# Fitting an Antibody to the Loops and Helices of a Sugar Transporter Protein

How does an antibody grip a surface that mixes exposed backbone, charged side chains and nonpolar rings? Polar groups that give up water need new hydrogen-bond partners, while rings need a close fit. This site, on a bacterial protein annotated as a sugar ABC transporter, poses both problems.

The target sequence: MIYSVECSYSDPASEAEWNDFYSRQKLPALVSVRGFFSSQRFKALSAGCPVYLALHSIGHADVLNSADYREKGGGNFARWQPYISDWHRNVYDGTPAAPAVSMDQYLVISAVGPAPLLQLGLTPQSLQAVALDRSPAQRWLATLPGSHAPSPVALPPGVYLYAPMAPQLTPAAT

The starting antibody Fv: VH: QVQLVQSGAEVKKPGASVKVSCKAFGYTFTDYLIHWVRQAPGQGLEWVGWIFPKVANTRYAQKFQGRVTMTRDTSISTAYMELSRLRSDDTAVYYCARNLKEETYALASWGQGTMVTVSS VL: DIQMTQSPSSVSASVGDRVTIACQASQYVDDEVNWYQQRPGKAPQLLIYKASSLQSGVPSRFSGSGSGTDFTLTINSLQPEDFATYYCQQSYLFTSTFGGGTKLEIK

Predicted structure:
Amino acid sequence: MIYSVECSYSDPASEAEWNDFYSRQKLPALVSVRGFFSSQRFKALSAGCPVYLALHSIGHADVLNSADYREKGGGNFARWQPYISDWHRNVYDGTPAAPAVSMDQYLVISAVGPAPLLQLGLTPQSLQAVALDRSPAQRWLATLPGSHAPSPVALPPGVYLYAPMAPQLTPAAT
Amino acid sequence: QVQLVQSGAEVKKPGASVKVSCKAFGYTFTDYLIHWVRQAPGQGLEWVGWIFPKVANTRYAQKFQGRVTMTRDTSISTAYMELSRLRSDDTAVYYCARNLKEETYALASWGQGTMVTVSS
Amino acid sequence: DIQMTQSPSSVSASVGDRVTIACQASQYVDDEVNWYQQRPGKAPQLLIYKASSLQSGVPSRFSGSGSGTDFTLTINSLQPEDFATYYCQQSYLFTSTFGGGTKLEIK
């Protein structure tokens, strides 16, 4: 299953500090939760969508109710919370894991069906929301080679392009 | 030294809207949250939401989502709460309150309250 | 939204008594629980923040404890001015919720 977390950030002066906290402290702590298998953050290249996206591979939605998840800062952004907007959380079924998007690739997300991704020559992964916000109820994901990325403004409404902020994390061996 | 001064009492009919103001004194208005909390006669405290004046971000209690709008005017250090489609059970004292510190969301400073009465 | 269950709803006590008020969160809220005193016809006043930190100007007979889901306000050696209503509040994640209140009455 995929645990999807979307948000935007409203203060340019502290945005770099918040991203450092999220990427270097919060994300590694979350991927170490029992039942998390991968985590990756993305930044939107498209307008009209939440600017930041985190995709987590999880075994089941009940992981998000575990003591381990809560103790490792699940859902908490501490002092940065007043600056956060566009906050959406969903658990999606339809695949066992989120795609590992390399730094020379992009993530394309559609909430308006698979056809726009098929027209780009991609193989969409179909996702169904099963927990949390459940909105959008369905999504389609694909990875796109950097050499074939369309202009973000050429994508139809409801189809958005995201760049990876760092390589996908997996739980530490130790 | 921190002071929050609210607008006067309001009497409204069901289906109307009300807009309550909260003017801040004695601190940098944009550095702190303004919360809105209401209390019906003889009842407990109920959180309505907050606004962060620096960037105008808001968060509302689920019960009020779609009926409440929080705004501010930073030029006059004033926050506003507007509640629409009023019902008789919206009759309450409405407080504004400021958080203790930028990183501490306990409500340290409170306005005097604004009575809103909804009656036919 | 996180629910806050406060108990008891009322208590009668004498000056000099020790009073304990409990609050339970419906989910984990770390130490992000605050306590307020409200006198009739007045706005609430902050007593305790982050479970156990005493607000400036609040007498040391007030204390708070707890973390996670179970929290307690204790008043040692009750004074005449302590007869009021007390509320807990969680402020953990984006939202806030108050407990139902505890009315403390003089015997």
């Amino acid at each position: 299953m995929i645990y999807s977390v979307e948000c935007s950030y409203s203060d340019p002066a502290s945005e770099a500090e918040w991203n450092d906290f999220y990427s270097r402290q919060k994300l590694p702590a979350l991927v170490s939760v029992r039942g998390f298998f991968s985590s990756q953050r993305f930044k939107a290249l498209s307008a009209g969508c939440p600017v930041y996206l985190a995709l987590h591979s999880i075994g089941h939605a009940d992981v998000l109710n575990s003591a381990d998840y809560r103790e490792k800062g699940g859902g908490n952004f501490a002092r940065w919370q007043p600056y956060i907007s566009d906050w959406h959380r969903n658990v999606y079924d339809g695949t066992p894991a989120a795609p590992a998007v390399s730094m020379d690739q992009y993530l394309v997300i559609s909430a308006v069906g698979p056809a726009p991704l098929l027209q780009l020559g991609l193989t969409p992964q179909s996702l169904q929301a099963v927990a949390l916000d459940r909105s959008p109820a369905q999504r389609w994901l694909a990875t796109l080679p950097g050499s074939h990325a369309p202009s973000p403004v050429a994508l139809p409404p409801g189809v958005y392009l995201y760049a990876p902020m760092a390589p996908q994390l997996t739980p530490a061996a130790t | 030294q921190v002071q929050l001064v609210q607008s006067g009492a309001e009497v409204k009919k069901p289906g109307a809207s009300v807009k309550v103001s909260c003017k801040a004194f004695g601190y940098t208005f944009t550095d702190y949250l303004i919360h809105w909390v209401r209390q019906a006669p003889g009842q407990g405290l109920e959180w309505v939401g907050w606004i962060f004046p620096k960037v105008a971000n808001t968060r509302y209690a689920q019960k009020f989502q779609g009926r409440v709008t929080m705004t501010r005017d930073t030029s006059i250090s004033t926050a506003y709460m507007e509640l629409s489609r009023l019902r008789s059970d919206d009759t309450a004292v409405y407080y504004c309150a400021r958080n203790l510190k930028e990183e501490t969301y306990a409500l340290a400073s409170w306005g005097q309250g604004t009575m809103v009465t909804v009656s036919s | 939204d996180i629910q806050m269950t406060q108990s008891p709803s009322s208590v009668s006590a004498s000056v000099g008594d020790r009073v304990t008020i409990a609050c339970q969160a419906s989910q984990y809220v770390d130490d992000e629980v605050n306590w307020y005193q409200q006198r009739p016809g007045k706005a609430p006043q902050l007593l305790i923040y982050k479970a156990s930190s005493l607000q400036s100007g609040v007498p040391s007979r007030f204390s708070g404890s707890g973390s996670g889901t179970d929290f307690t306000l204790t008043i040692n050696s009750l004074q005449p001015e302590d007869f009021a209503t007390y509320y807990c509040q969680q402020s953990y994640l984006f939202t806030s919720t108050f407990g139902g209140g505890t009315k403390l009455e003089i015997k």

Numbering runs sequentially along each chain. All structures and binding outcomes here are predictions from modelled interfaces, not measurements.

At the start, heavy-chain Leu33, Phe52, Lys54 and Tyr105 gather around the target's Pro82 and Tyr83. Heavy-chain Asn57 hydrogen-bonds to the backbone of that pair and to target Ser10. Light-chain Tyr28 meets target Arg70, while light-chain Leu93 and Phe94 cover a patch that includes the target's Gly75, Asn76 and Trp87.

## 1. Heavy-chain L33V and light-chain L93T

How does this variant fare against the starting design? It is predicted to fare about equally, so the starting design stays.

Heavy-chain Val33 reaches target Pro82, as leucine does. The smaller light-chain Thr93 loses leucine's hold on target Gly75 and Asn76, but contacts gained elsewhere, with target Arg70, Glu71 and Ala78, may compensate.

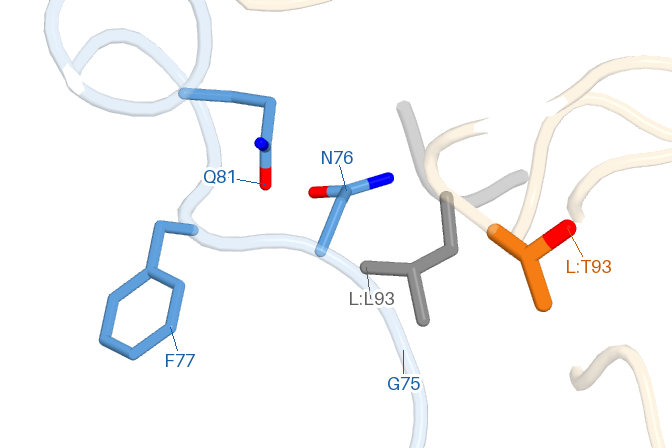
Light-chain L93T near target Gly75 and Asn76, with the old side chain gray, the new one orange and target residues blue. The close-ups each come from a single predicted structure, whose polar contacts are dashed; the text goes by what most predictions agree on, which may be fewer bonds.

## 2. Heavy-chain N57Y

Is binding stronger or weaker with N57Y? Far weaker, by prediction.

Asparagine's compact amide bonds to target Ser10 and the backbone of Pro82 and Tyr83. Tyrosine probably cannot reproduce that geometry, though the variant has no reliable pose in which to check.

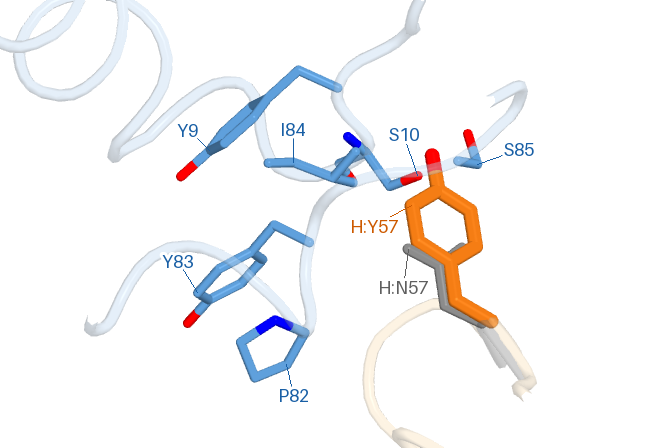
Heavy-chain N57Y, laid onto the earlier pose, near target Ser10, Pro82 and Tyr83.

## 3. Heavy-chain N57S

What verdict describes the predicted effect of N57S on binding? Decline.

Serine keeps the hydrogen bond to the target's Pro82 backbone but loses those to Ser10 and Tyr83, and heavy-chain Val55 also leaves target Ser10. Other contacts come and go. Polarity alone seems insufficient: serine probably lacks the amide's reach.

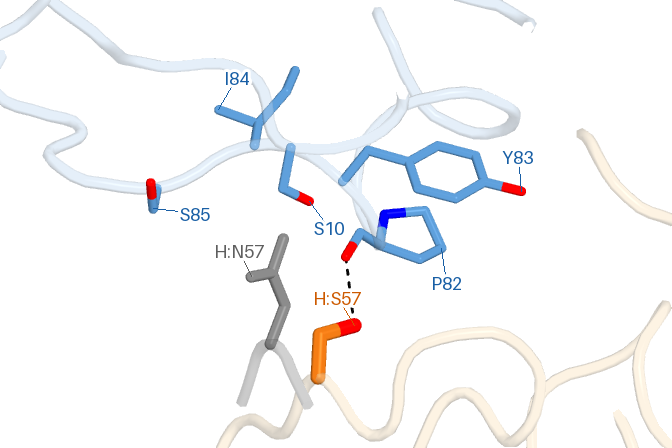
Heavy-chain N57S beside target Ser10, Pro82 and Tyr83.

## 4. Heavy-chain E103D and Y105R

How does this pair compare with the best design so far? It is predicted to fare worse.

Before mutation, heavy-chain Glu103 rests against target Arg79, while heavy-chain Tyr105 bonds to the target's Ala78 backbone and touches Pro82. The new placement is uncertain. A shorter acid or a positive charge near target Arg79 could be responsible.

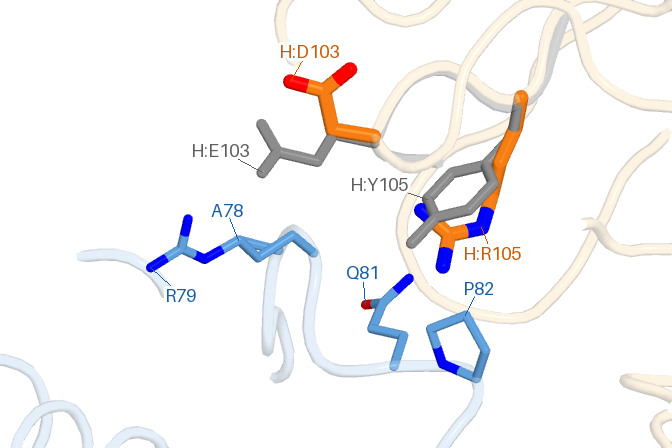
Heavy-chain E103D and Y105R, laid onto the earlier pose, near target Ala78, Arg79 and Pro82.

## 5. Heavy-chain K54F and N57L

Which word suits this variant's predicted binding, stronger or weaker? Weaker, by a wide margin.

Heavy-chain Lys54 lies against target Tyr83, and no dependable pose shows whether phenylalanine does too. Leucine is close to asparagine in size, but its side chain cannot hydrogen-bond. That loss is a plausible cause, though K54F may contribute.

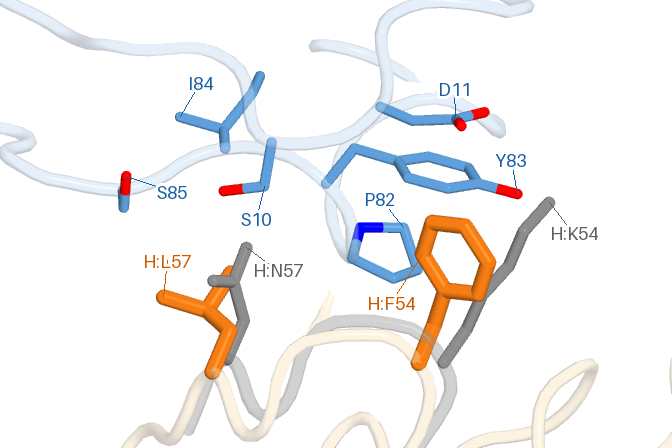
Heavy-chain K54F and N57L, laid onto the earlier pose, near target Ser10, Asp11 and Tyr83.

## 6. Heavy-chain F52Y and Y105E

What is expected to happen to binding? Decline, and a steep one.

F52Y adds a hydroxyl to a ring seated against target Pro82 and Tyr83. Y105E puts a charge in place of the tyrosine that meets target Ala78 and Pro82. Either could make burial around the proline costlier, but the variant's arrangement is unresolved.

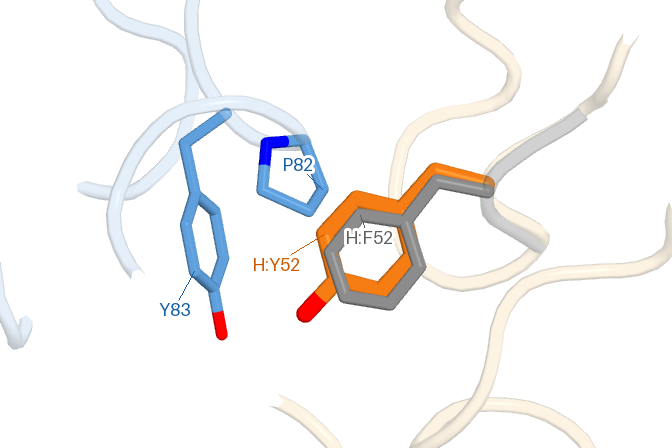
Heavy-chain F52Y, laid onto the earlier pose, beside target Pro82 and Tyr83.

## 7. Heavy-chain W50V

How does W50V fare against the best design so far? Far worse, according to the prediction.

Heavy-chain Trp50 only grazes target Pro82, and the variant cannot be placed reliably, so direct contacts do not explain the loss. The large ring may support neighbouring antibody residues in a way that valine cannot.

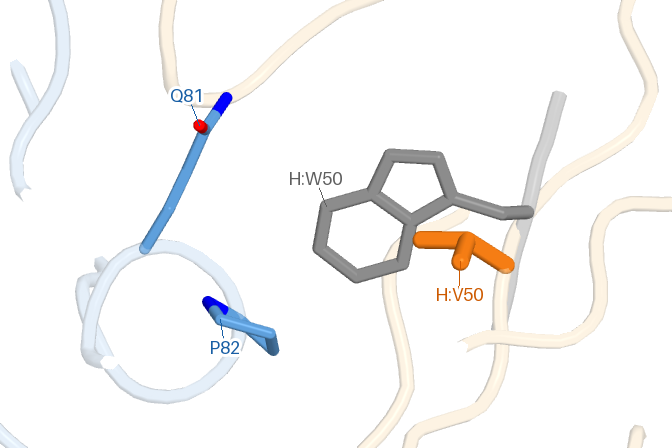
Heavy-chain W50V near target Gln81 and Pro82.

## 8. Heavy-chain F52W and V55Q

Should we expect stronger or weaker binding from this pair? Weaker is the prediction.

Heavy-chain Phe52 fits against target Pro82 and Tyr83, and heavy-chain Val55 against target Ser10. Both replacements are larger and might crowd this patch, although no trustworthy pose confirms it.

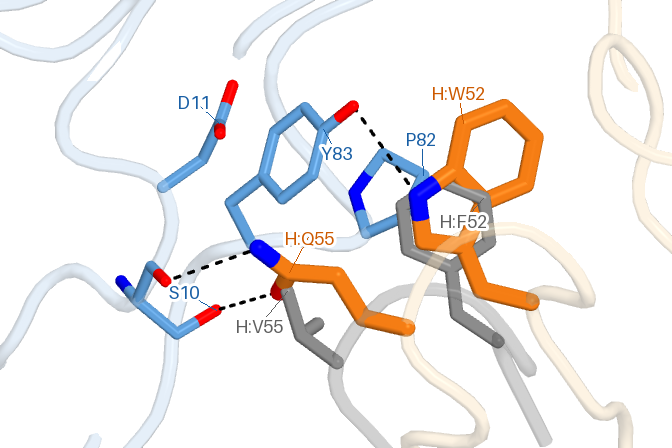
Heavy-chain F52W and V55Q near target Ser10, Pro82 and Tyr83.

## 9. Light-chain L93F

Which word sums up the computed effect of L93F on binding? Improvement, making this the best design so far.

Phenylalanine keeps leucine's contacts with target Gly75 and Asn76 and also reaches target Trp87. Its broad ring probably buries more nonpolar surface. L93F is carried forward.

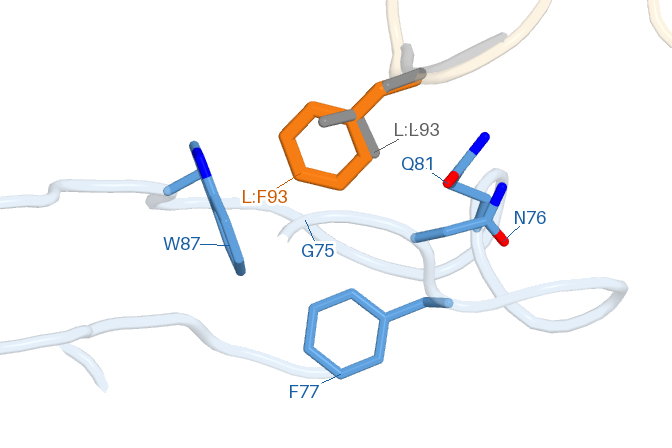
Light-chain L93F beside target Gly75, Asn76 and Trp87.

## 10. Heavy-chain K54E and E103Y

How do these mutations fare when added to the L93F design? They are predicted to fare far worse.

In that design, heavy-chain Lys54 forms a salt bridge with target Asp11 and a hydrogen bond with target Tyr83, while heavy-chain Glu103 meets target Arg79. K54E could set acid against acid, but two changes and an uncertain pose leave the cause open.

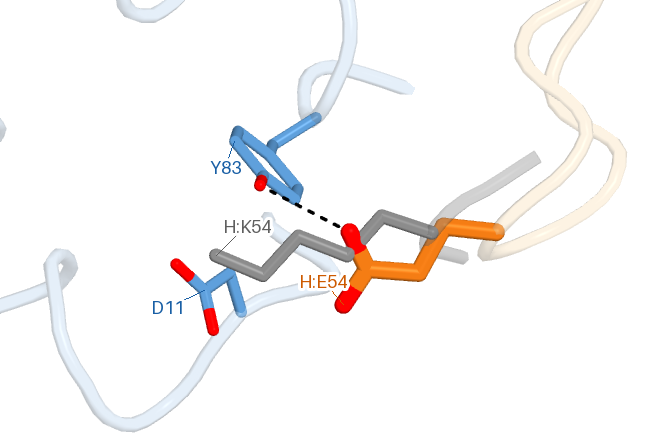
Heavy-chain K54E near target Asp11 and Tyr83.

## 11. Heavy-chain L33I and light-chain S53T

Stronger or weaker with these two? Neither: predicted binding is about equal, and the mutations are not kept.

Heavy-chain Ile33 touches target Pro82 just as leucine does, and light-chain position 53 has no lasting target contact with either side chain. These conservative swaps appear to change little.

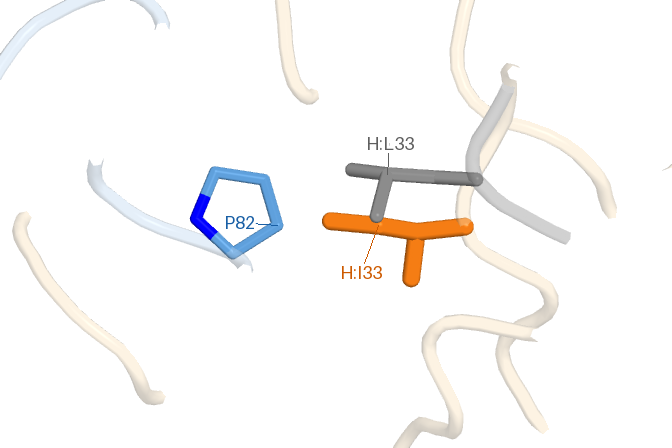
Heavy-chain L33I beside target Pro82.

## 12. Heavy-chain L33Y and N57M

What is the predicted consequence for binding? Decline, and a large one.

L33Y enlarges a side chain facing target Pro82, while N57M removes the amide that bonds to target Ser10, Pro82 and Tyr83. No convincing pose emerges. Earlier losses at heavy-chain position 57 cast suspicion on methionine, but this variant cannot judge either mutation alone.

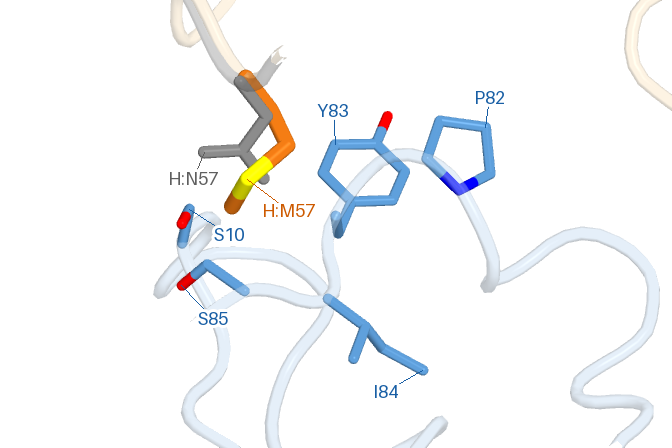
Heavy-chain N57M, laid onto the earlier pose, near target Ser10, Pro82 and Tyr83.

## 13. Heavy-chain E103Y and light-chain Y92D

How does this variant compare with the best design so far? It is predicted to fare better, and both mutations are carried forward.

Heavy-chain Tyr103 keeps glutamate's contact with target Arg79 and adds target Ala78. Light-chain position 92 trades a backbone hydrogen bond to target Asn76 for a salt bridge with target Arg70. The pose shifts: light-chain Tyr28 gains a hydrogen bond to target Glu71, while heavy-chain Tyr105 loses its bond to target Ala78.

Neither mutation earns sole credit. Still, E103Y is tolerated here, which points toward K54E as the trouble in variant 10.

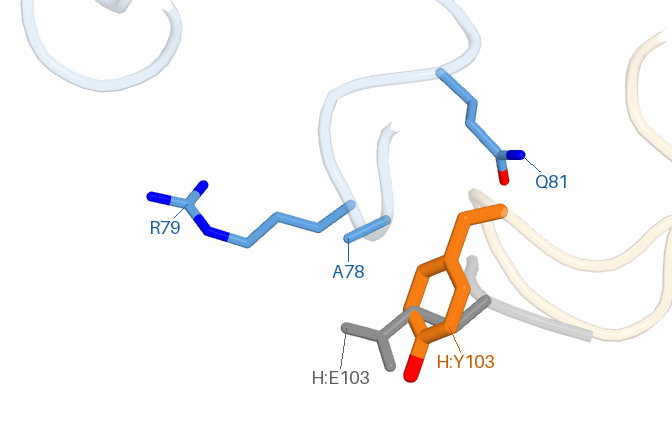
Heavy-chain E103Y near target Ala78 and Arg79, with the old binder laid onto the new pose.

## 14. Heavy-chain R59L

Does R59L make binding stronger or weaker? Much weaker, as computed.

Heavy-chain Arg59 merely brushes target Trp87, and leucine makes no consistent contact, so the local change explains little. However, the pose shifts, costing the light-chain salt bridge to target Arg70 and hydrogen bond to target Glu71, even as some heavy-chain contacts return. Arginine may help set the antibody's orientation.

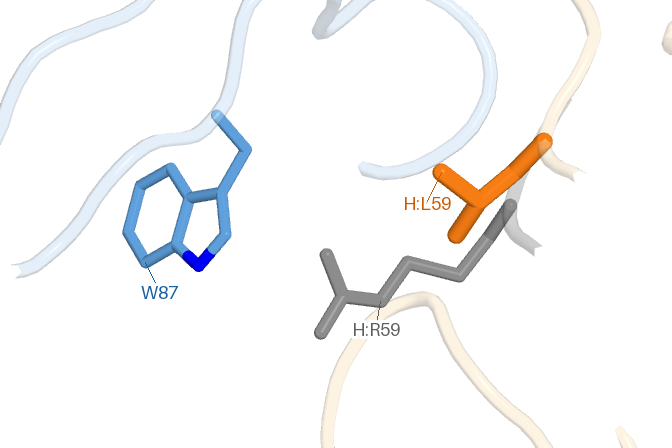
Heavy-chain R59L near target Trp87.

## 15. Heavy-chain F52W and R59M

What verdict captures this pair's expected effect on binding? Decline, by a large margin.

Tryptophan enlarges the ring against target Pro82 and Tyr83, and methionine removes the positive charge near target Trp87. The new geometry is unreliable. Both positions have changed in earlier setbacks, so either may contribute.

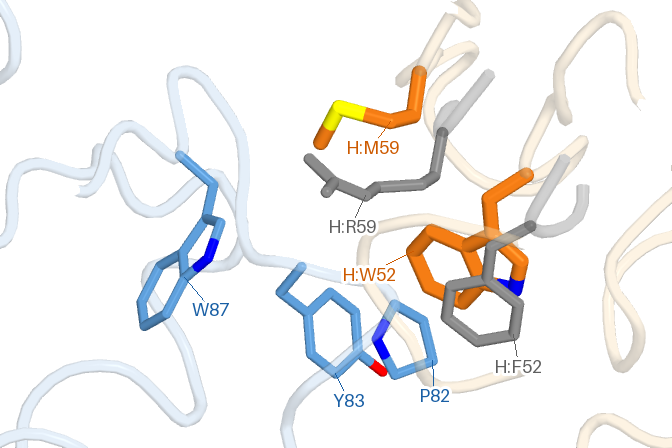
Heavy-chain F52W and R59M near target Pro82, Tyr83 and Trp87.

## 16. Light-chain Y28S and D92L

How does this pair fare beside the best design so far? Worse, the prediction says.

Light-chain Ser28 still touches target Arg70 but loses tyrosine's contact with target Ala67 and hydrogen bond to target Glu71. Light-chain Leu92 gives up the salt bridge and only skims target Asn76. The pose shifts, and gains elsewhere apparently fail to offset a looser hold on this charged helix.

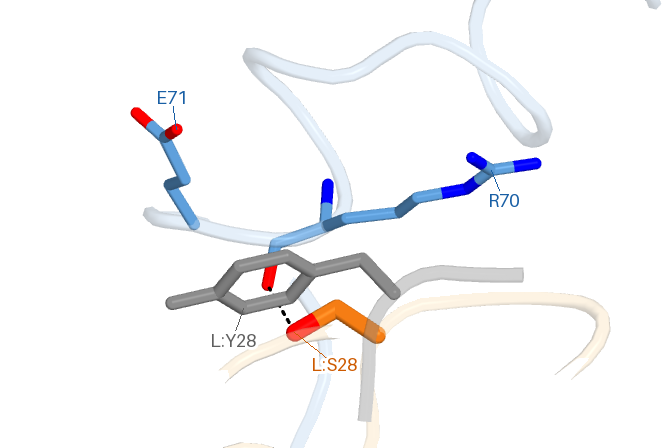
Light-chain Y28S near target Arg70 and Glu71, with the old binder laid onto the new pose.

## 17. Heavy-chain L33Y and T104Y

Is predicted binding stronger or weaker with these tyrosines? Far stronger, and both are kept.

Heavy-chain Tyr33 settles against target Pro82, which leucine scarcely reaches in the preceding best design. Heavy-chain Tyr104 meets target Gln81, where threonine has no regular contact. The larger rings may fill gaps, though their contributions cannot be separated. Their success also supports blaming N57M in variant 12.

Elsewhere, heavy-chain Arg59 gains a hydrogen bond to the target's Trp87 backbone, and the light-chain Ser91 backbone gains one to target Arg70. There are apparent costs: heavy-chain Tyr103 leaves target Ala78 and Arg79, light-chain Asp92 loses its salt bridge, and light-chain Asp30 approaches the like-charged target Glu71.

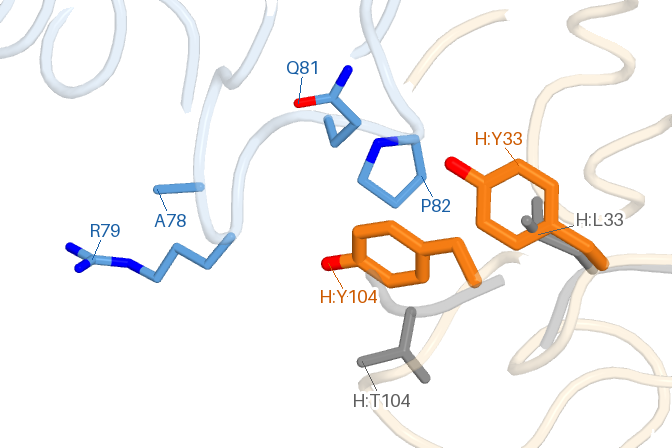
Heavy-chain L33Y and T104Y near target Gln81 and Pro82.

## What this target wants

Variant 17 is the best design overall, predicted to bind far better than the start and with a confidently modelled interface. It carries heavy-chain L33Y, E103Y and T104Y and light-chain Y92D and L93F.

Its sequence: VH: QVQLVQSGAEVKKPGASVKVSCKAFGYTFTDYYIHWVRQAPGQGLEWVGWIFPKVANTRYAQKFQGRVTMTRDTSISTAYMELSRLRSDDTAVYYCARNLKEYYYALASWGQGTMVTVSS VL: DIQMTQSPSSVSASVGDRVTIACQASQYVDDEVNWYQQRPGKAPQLLIYKASSLQSGVPSRFSGSGSGTDFTLTINSLQPEDFATYYCQQSDFFTSTFGGGTKLEIK

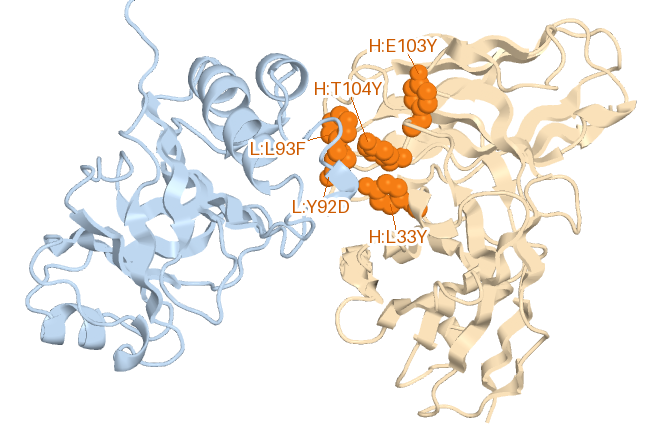
The whole final complex, with the target pale blue, the binder pale orange and side chains that differ from the start as orange spheres.

The predictions favor aromatic rings around a precise polar anchor. That anchor is heavy-chain Asn57, which bonds to target Ser10 and the backbone from Pro82 to Ile84. Heavy-chain Tyr33, Phe52 and Tyr104 cover target Gln81 and Pro82, while light-chain Phe93 and Phe94 together span the target's Gly75 loop and reach Trp87.

The polar edges appear to suit heavy-chain Lys54 beside target Tyr83, heavy-chain Arg59 beside target Trp87, and light-chain Tyr28 along target Arg70 and Glu71. Heavy-chain Tyr103 and light-chain Asp92 help as a pair when introduced, but their final roles are unclear.

The predictions argue against replacing heavy-chain Asn57, shrinking Trp50 or making Arg59 nonpolar. With less certainty, because the mutations come in pairs, they also discourage altering heavy-chain Phe52 or Lys54 or putting a charge at heavy-chain position 105. Even a residue with hardly any target contact can matter greatly to predicted binding.